# Designing a minibinder for the helical face of a zinc-ribbon protein

A lone phenylalanine sits midway along the helical binding site of the target, a zinc-ribbon domain-containing protein from Oscillospiraceae. Every structure and binding effect here is predicted by computer, not measured.

Target sequence: MSILDDVMVNAKAAIDDFGKKATDIADSSVLAISANNIKNEIEKKYTELGRIYYNEVKSGSLDLDDLEDLTGEIDILMEQLHAVQAKRASMRNRKICPKCKNAVPKDSSFCNKCGASLEEESED

Starting minibinder, 89 residues: SIRNAIIQTKQNEIFKLLALYKIRHTMAEAKAAKMFKILKDIEDGDDDDIEEKKAKLKALNAEVQRLLKEILDYLEENEKLVEEIEALQ

The predicted pose of the binder on its target:
Amino acid sequence: MSILDDVMVNAKAAIDDFGKKATDIADSSVLAISANNIKNEIEKKYTELGRIYYNEVKSGSLDLDDLEDLTGEIDILMEQLHAVQAKRASMRNRKICPKCKNAVPKDSSFCNKCGASLEEESED
Amino acid sequence: SIRNAIIQTKQNEIFKLLALYKIRHTMAEAKAAKMFKILKDIEDGDDDDIEEKKAKLKALNAEVQRLLKEILDYLEENEKLVEEIEALQ
Repeated sequence: MSILDDVMVNAKAAIDDFGKKATDIADSSVLAISANNIKNEIEKKYTELGRIYYNEVKSGSLDLDDLEDLTGEIDILMEQLHAVQAKRASMRNRKICPKCKNAVPKDSSFCNKCGASLEEESED
Repeated sequence: SIRNAIIQTKQNEIFKLLALYKIRHTMAEAKAAKMFKILKDIEDGDDDDIEEKKAKLKALNAEVQRLLKEILDYLEENEKLVEEIEALQ
């Protein structure tokens, strides 16, 4: 009978371990989708900037102040994007390269995409 | 665009894999609960059909191990899809 108890304990431990992993992966996957949606919003704002610029040039009435609201909106979206990417990287045991914004393994000394040094770690 | 359609397809697959994972995890918990009940009955002195009960415990454990393997496969595929979306941006 104790052999059957050991099987039960092992099955419960495995189920509990995967439950925690699944929560982390689900949250990370949702953040990745959110980041993509923010990127798409930024692209739409870029397109709108281009449309306004073109129309004002063609009408001889170019005024860069007309673009100011859109550039402010893009700045806010950029900050939101960077925050979502950083949170997702933290959940995956990764960090964000400060130069190219690529997610790299947390213990990396160099960014594997752009080569920037990442050695500003704590004494821990 | 074609690139955006590919990304949307991969996002939809991520949600499907998360749902499949959740279903499998719930099934594994249910099978483990059945194993616990059978084991408890044996420990409380219900020795009727003991070999049938042992065979059922072994079969339930095999089902749990299979479900956990499927869960791992879903999690790995989910991570691949996320990486593919990031590469397309």

The binder meets the target with two helices. Each variant makes its replacements in the running best, initially the starting design, and is compared with it.

## 1. V82M

Q: What does V82M, late in helix 2, do?

A: Predicted binding is about the same, so valine stays. It rests against target S29 and A32, but the methionine cannot be placed reliably enough for comparison.

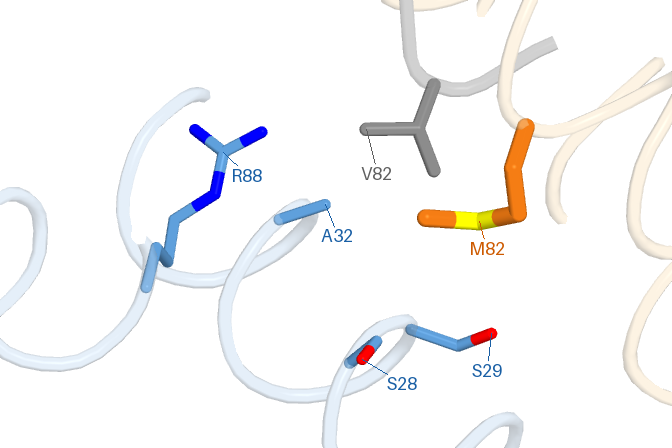
V82M near target S29 and A32, with the old side chain gray, the new one orange and target residues blue. Throughout, dashed lines are the polar contacts of just the one model drawn; the text follows the consensus of the predictions, so the two can differ.

## 2. I14H

Q: How does I14H in helix 1 fare?

A: The variant is a poorer predicted binder and is dropped. Isoleucine only grazes target S29 and I33, and the histidine's position is uncertain, leaving the loss unexplained.

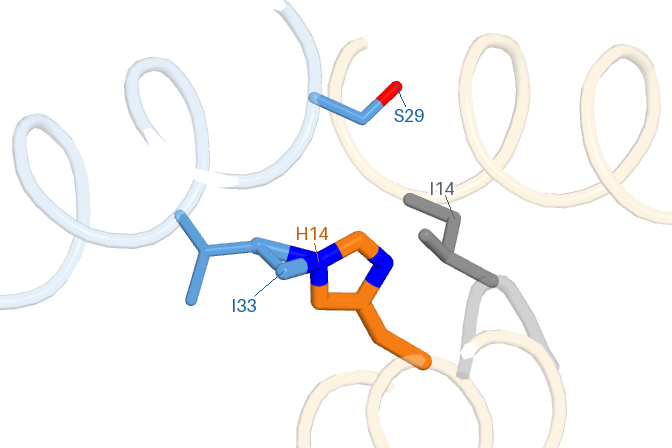
I14H beside target S29 and I33.

## 3. L57I

Q: Does moving a branch point, with L57I in helix 2, matter?

A: It gives a better predicted binder, the new running best. Both side chains contact target L4. Isoleucine may fit more snugly, though the contacts show no difference.

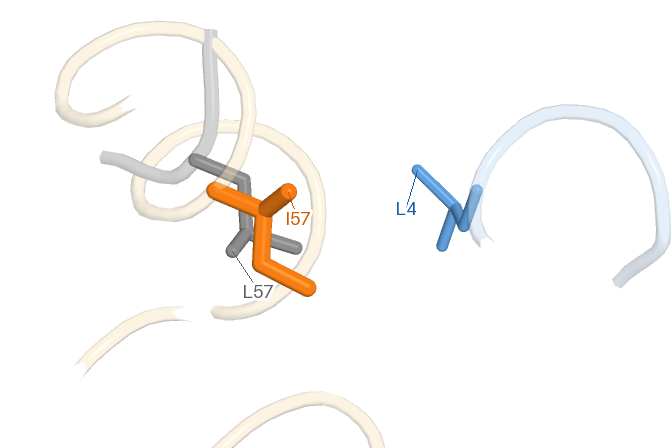
L57I beside target L4.

## 4. L18D and A32R

Q: What follows from two charged replacements in helix 1, L18D and A32R?

A: A poorer predicted binder results, and neither is kept. Arginine reaches target M8, A11, K12 and I15 and hydrogen-bonds to the M8 backbone. However, aspartate nearly loses leucine's contact with target A26, and binder L39 leaves M8. Burying charge against this largely nonpolar surface may be costly, but either replacement could be responsible.

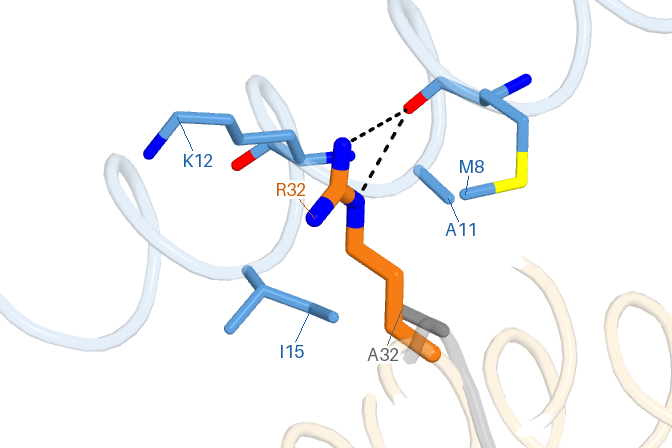
A32R among target M8, A11, K12 and I15.

## 5. A32L

Q: What about A32L alone?

A: This is a better predicted binder and becomes the running best. Alanine hardly reaches target M8 and I15, whereas leucine lies against K12 and I15. Filling that space with hydrocarbon probably outweighs binder L39's lost contact with target M8.

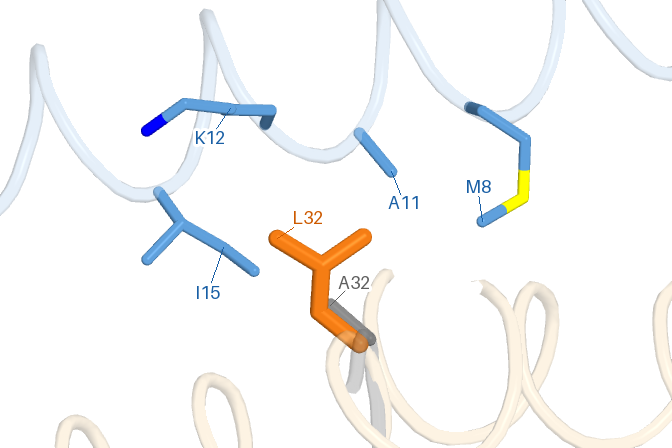
A32L among target M8, A11, K12 and I15.

## 6. L32W and M35V

Q: How do L32W and M35V, a turn apart in helix 1, fare together?

A: They make a far poorer predicted binder and are discarded. The old side chains cover target K12, I15 and M8; neither new one has a dependable modelled position. Tryptophan could be too bulky or valine too short.

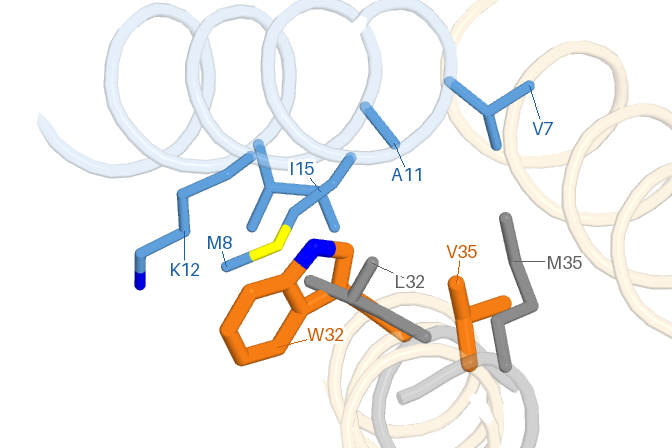
L32W and M35V near target M8, K12 and I15.

## 7. E86Y

Q: What does E86Y do at the end of helix 2?

A: The result is a poorer predicted binder, so glutamate remains. Tyrosine leans on target R88 but cannot form glutamate's salt bridge with it, a likely cause. Binder N78 also loses its hydrogen bond to target S29.

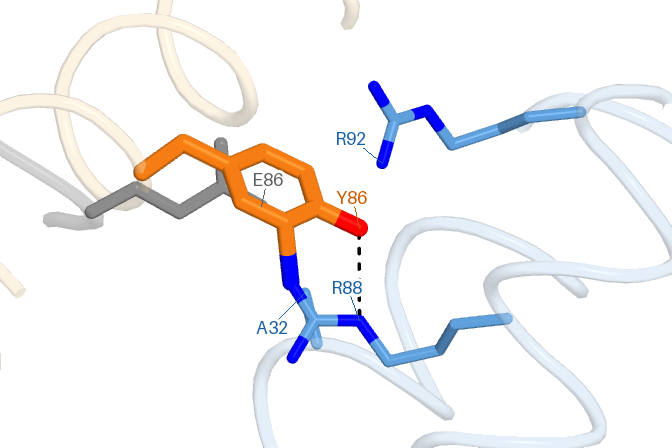
E86Y near target A32, R88 and R92.

## 8. L32F and V82I

Q: What comes of enlarging a residue on each helix, with L32F and V82I?

A: The variant is neither a better nor a poorer predicted binder and is not adopted. Phenylalanine adds target M8 and A11 to leucine's contacts, while isoleucine, like valine, meets target S29. Binder L75 and E79 lose target A22 and I25 respectively, perhaps offsetting gains along helix 1.

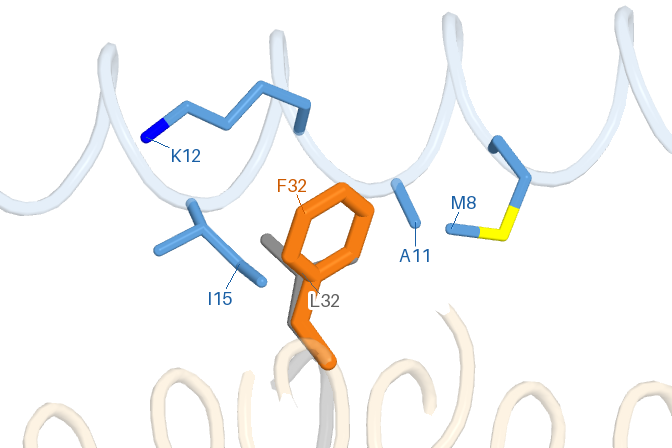
L32F among target M8, A11, K12 and I15.

## 9. Q11R and I42F

Q: How do Q11R and I42F, toward opposite ends of helix 1, perform?

A: Together they give a poorer predicted binder and are dropped. Arginine keeps glutamine's contact with target I33 and adds a hydrogen bond to N37, while position 42 still touches target M1. These contacts do not account for the decline.

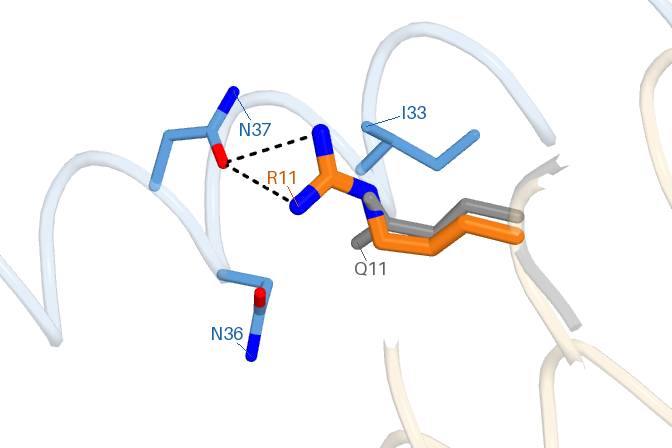
Q11R near target I33, N36 and N37.

## 10. L68F

Q: What happens when L68F puts a ring on helix 2, opposite target F18?

A: It yields a poorer predicted binder, and leucine stays. Both residues contact target A14, I15 and F18, but binder V64 loses I15 and binder N78 loses its bond to target S29. The rigid ring may nudge helix 2 out of place.

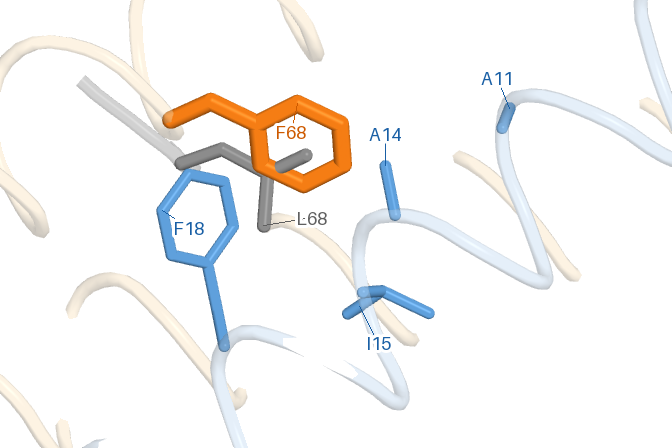
L68F beside target A14, I15 and F18.

## 11. Q11N

Q: What is the effect of a shorter amide, Q11N?

A: This variant is a poorer predicted binder and is set aside. Contact with target I33 survives, and binder N4 gains a hydrogen bond to target N40. Yet binder K54, N78 and E79 lose interactions with target L4, S29 and I25 respectively, suggesting a shift that disfavors helix 2.

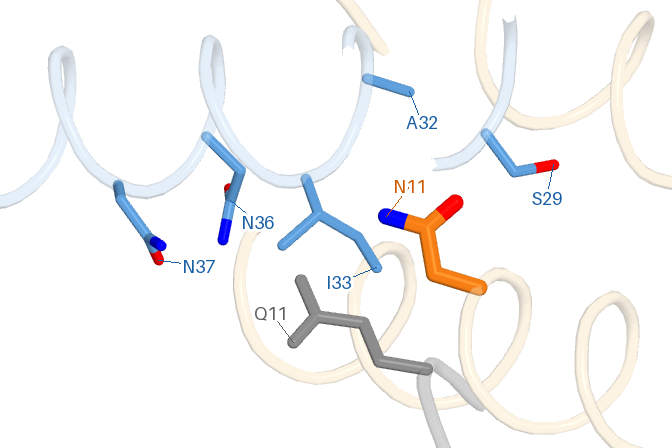
Q11N near target I33, N36 and N37.

## 12. M35L

Q: How does the conservative replacement M35L fare?

A: It produces a far poorer predicted binder, so methionine is retained. Leucine still meets target M8, but binder H25, K54 and V82 lose target G19, L4 and S29 respectively. Flexible, unbranched methionine may let the helices settle in a way that leucine cannot.

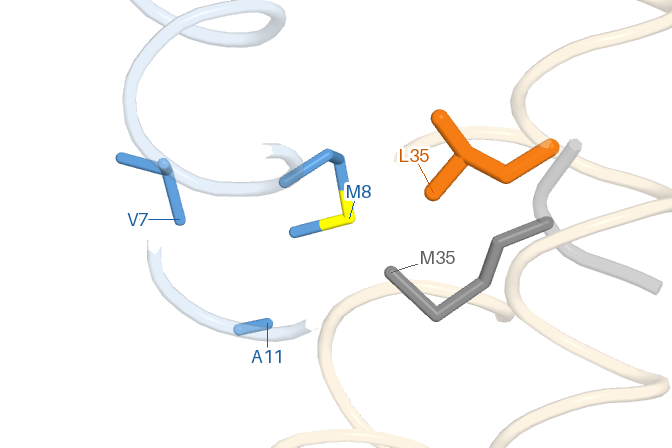
M35L beside target V7, M8 and A11.

## 13. F36I

Q: And the neighboring replacement, F36I?

A: The variant is a comparable predicted binder, and the running best stands. Isoleucine gives up most of the ring's contact with target M8, but binder L39 regains M8, possibly compensating.

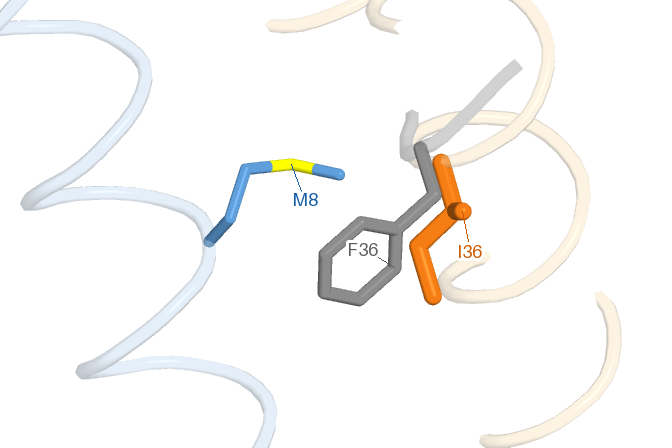
F36I beside target M8.

## 14. Q11K and E29K

Q: What do two lysines in helix 1, Q11K and E29K, bring?

A: They make a better predicted binder, and both carry forward. Binder K11 keeps target I33 and adds hydrogen bonds to N36 and N37, whose oxygens suit its amino group. Binder K29 rests on target I15, which glutamate scarcely reaches, presumably using its hydrocarbon stem. Their separate contributions are unknown.

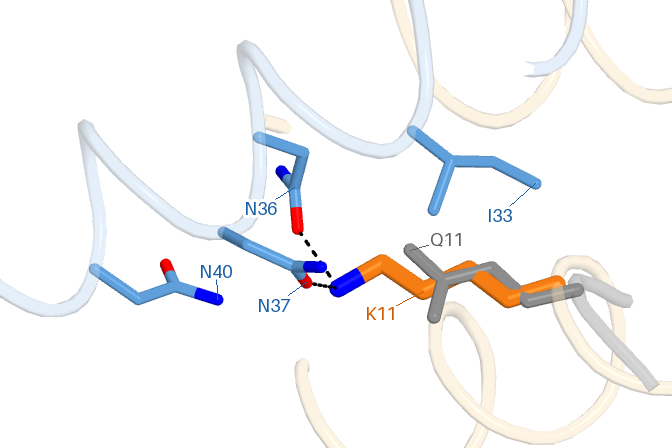
Q11K near target I33, N36, N37 and N40.

## 15. L39I

Q: Does L39I, late in helix 1, change anything?

A: It gives a poorer predicted binder and is not kept. Isoleucine retains target L4 and adds M8, so the contacts offer no clear reason.

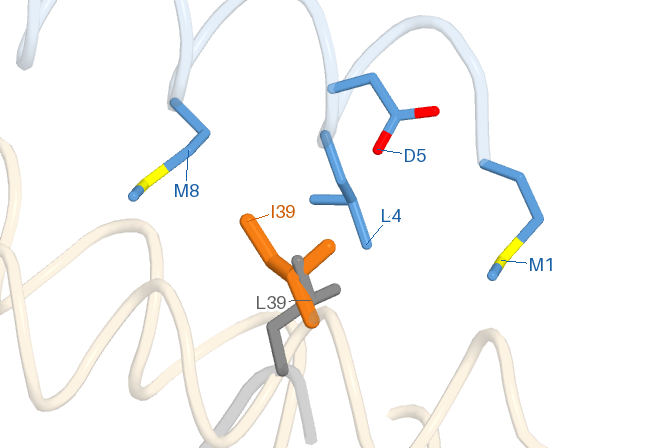
L39I near target L4, D5 and M8.

## 16. M35H and L68F

Q: What happens when M35H accompanies L68F?

A: A far poorer predicted binder emerges, and both are rejected. Phenylalanine keeps leucine's partners, but histidine only skims target M8, and binder H25 and A28 lose hold of target I15. L68F alone causes a smaller decline in variant 10, suggesting that removing methionine adds to the harm.

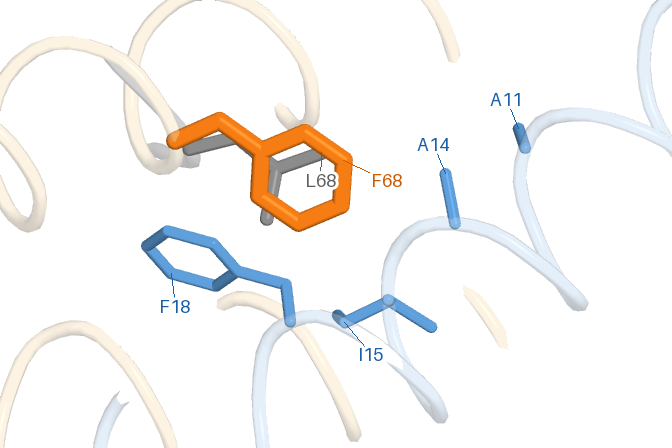
L68F near target A11, A14, I15 and F18.

## 17. F15Y, Y21Q, L68R and I71T

Q: How do four more polar residues fare: F15Y and Y21Q in helix 1, with L68R and I71T in helix 2?

A: The combination is a better predicted binder and becomes the running best. Tyrosine keeps target I33, while glutamine largely withdraws from target A22 and A26. Arginine and threonine both retain target F18, though position 68 gives up A14 and I15. Elsewhere, binder H25 shifts its packing from target I15 to F18, and binder L75 gains target K21. The contacts do not clearly explain the improvement, and no single replacement can be credited.

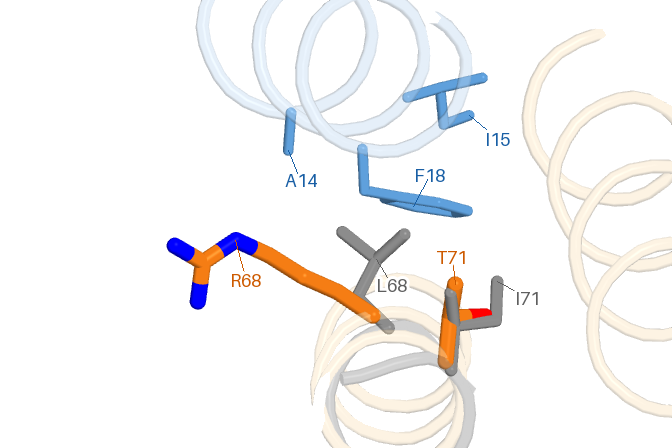
L68R and I71T beside target A14, I15 and F18.

## 18. H25L and I57F

Q: What results from H25L in helix 1 with I57F in helix 2?

A: Predicted binding hardly changes, so neither is adopted. Leucine keeps target F18 and G19 but lacks histidine's hydrogen bond to the I15 backbone. Phenylalanine extends beyond target L4 to V7 and M8. The effects may cancel, or both may be small.

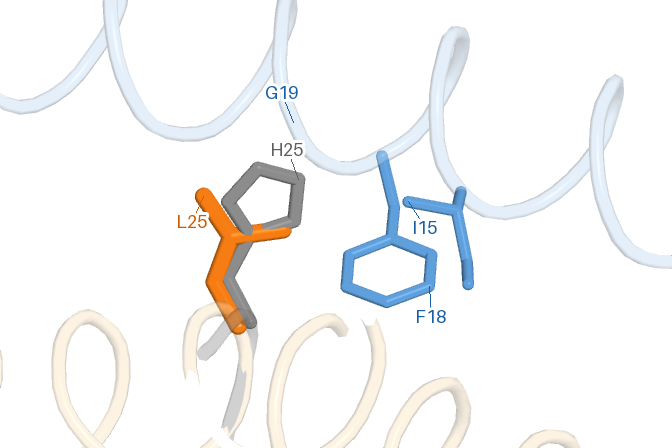
H25L beside target I15, F18 and G19.

## 19. E43N and I57F

Q: What if I57F is paired with E43N in helix 1?

A: This is a similar predicted binder, leaving the running best in place. Asparagine removes a negative charge near target D5, and phenylalanine again spans target L4, V7 and M8. Binder K54 loses L4, which may offset those apparent gains.

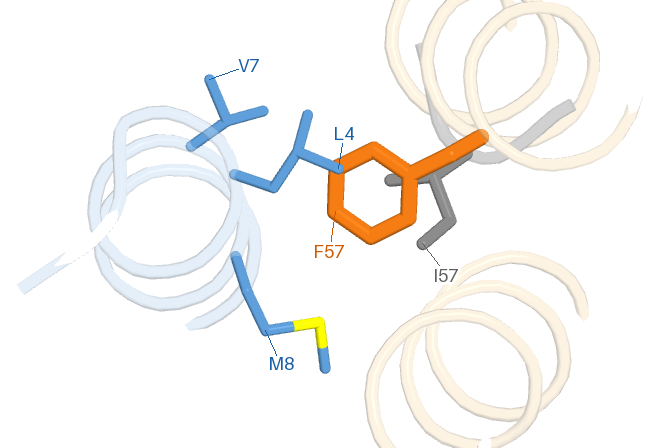
I57F beside target L4, V7 and M8.

## What this target wants

The overall best is variant 17, a far better predicted binder than the start, with a confidently modelled interface. It carries Q11K, F15Y, Y21Q, E29K, A32L, L57I, L68R and I71T.

Final sequence: SIRNAIIQTKKNEIYKLLALQKIRHTMAKAKLAKMFKILKDIEDGDDDDIEEKKAKIKALNAEVQRLRKETLDYLEENEKLVEEIEALQ

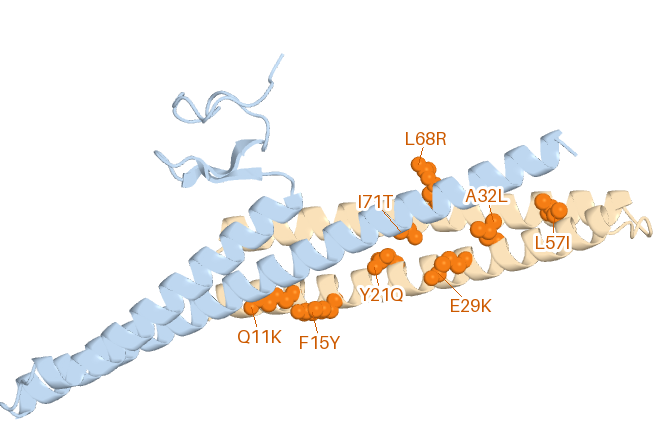
The final complex, with the target pale blue, the binder pale orange and side chains that differ from the start as orange spheres.

Along target L4, M8 and I15, the predictions favor nonpolar side chains of particular shapes: isoleucine at binder position 57, leucine at 32 and 39, and especially methionine at 35. Every variant lacking that methionine is a far poorer predicted binder. Around target F18, they accept binder H25, R68 and T71, the last two tested only within a group of replacements.

At the polar end, the favored design has binder K11 bonding to target N36 and N37 (introduced together with binder K29), binder N78 bonding to target S29, and binder E86 pairing with target R88.

The predictions argue against phenylalanine at binder position 68, histidine at 14, asparagine at 11 and giving up the salt bridge at 86. Extra contacts alone are an unreliable guide: the modelled fit of both helices appears to matter more.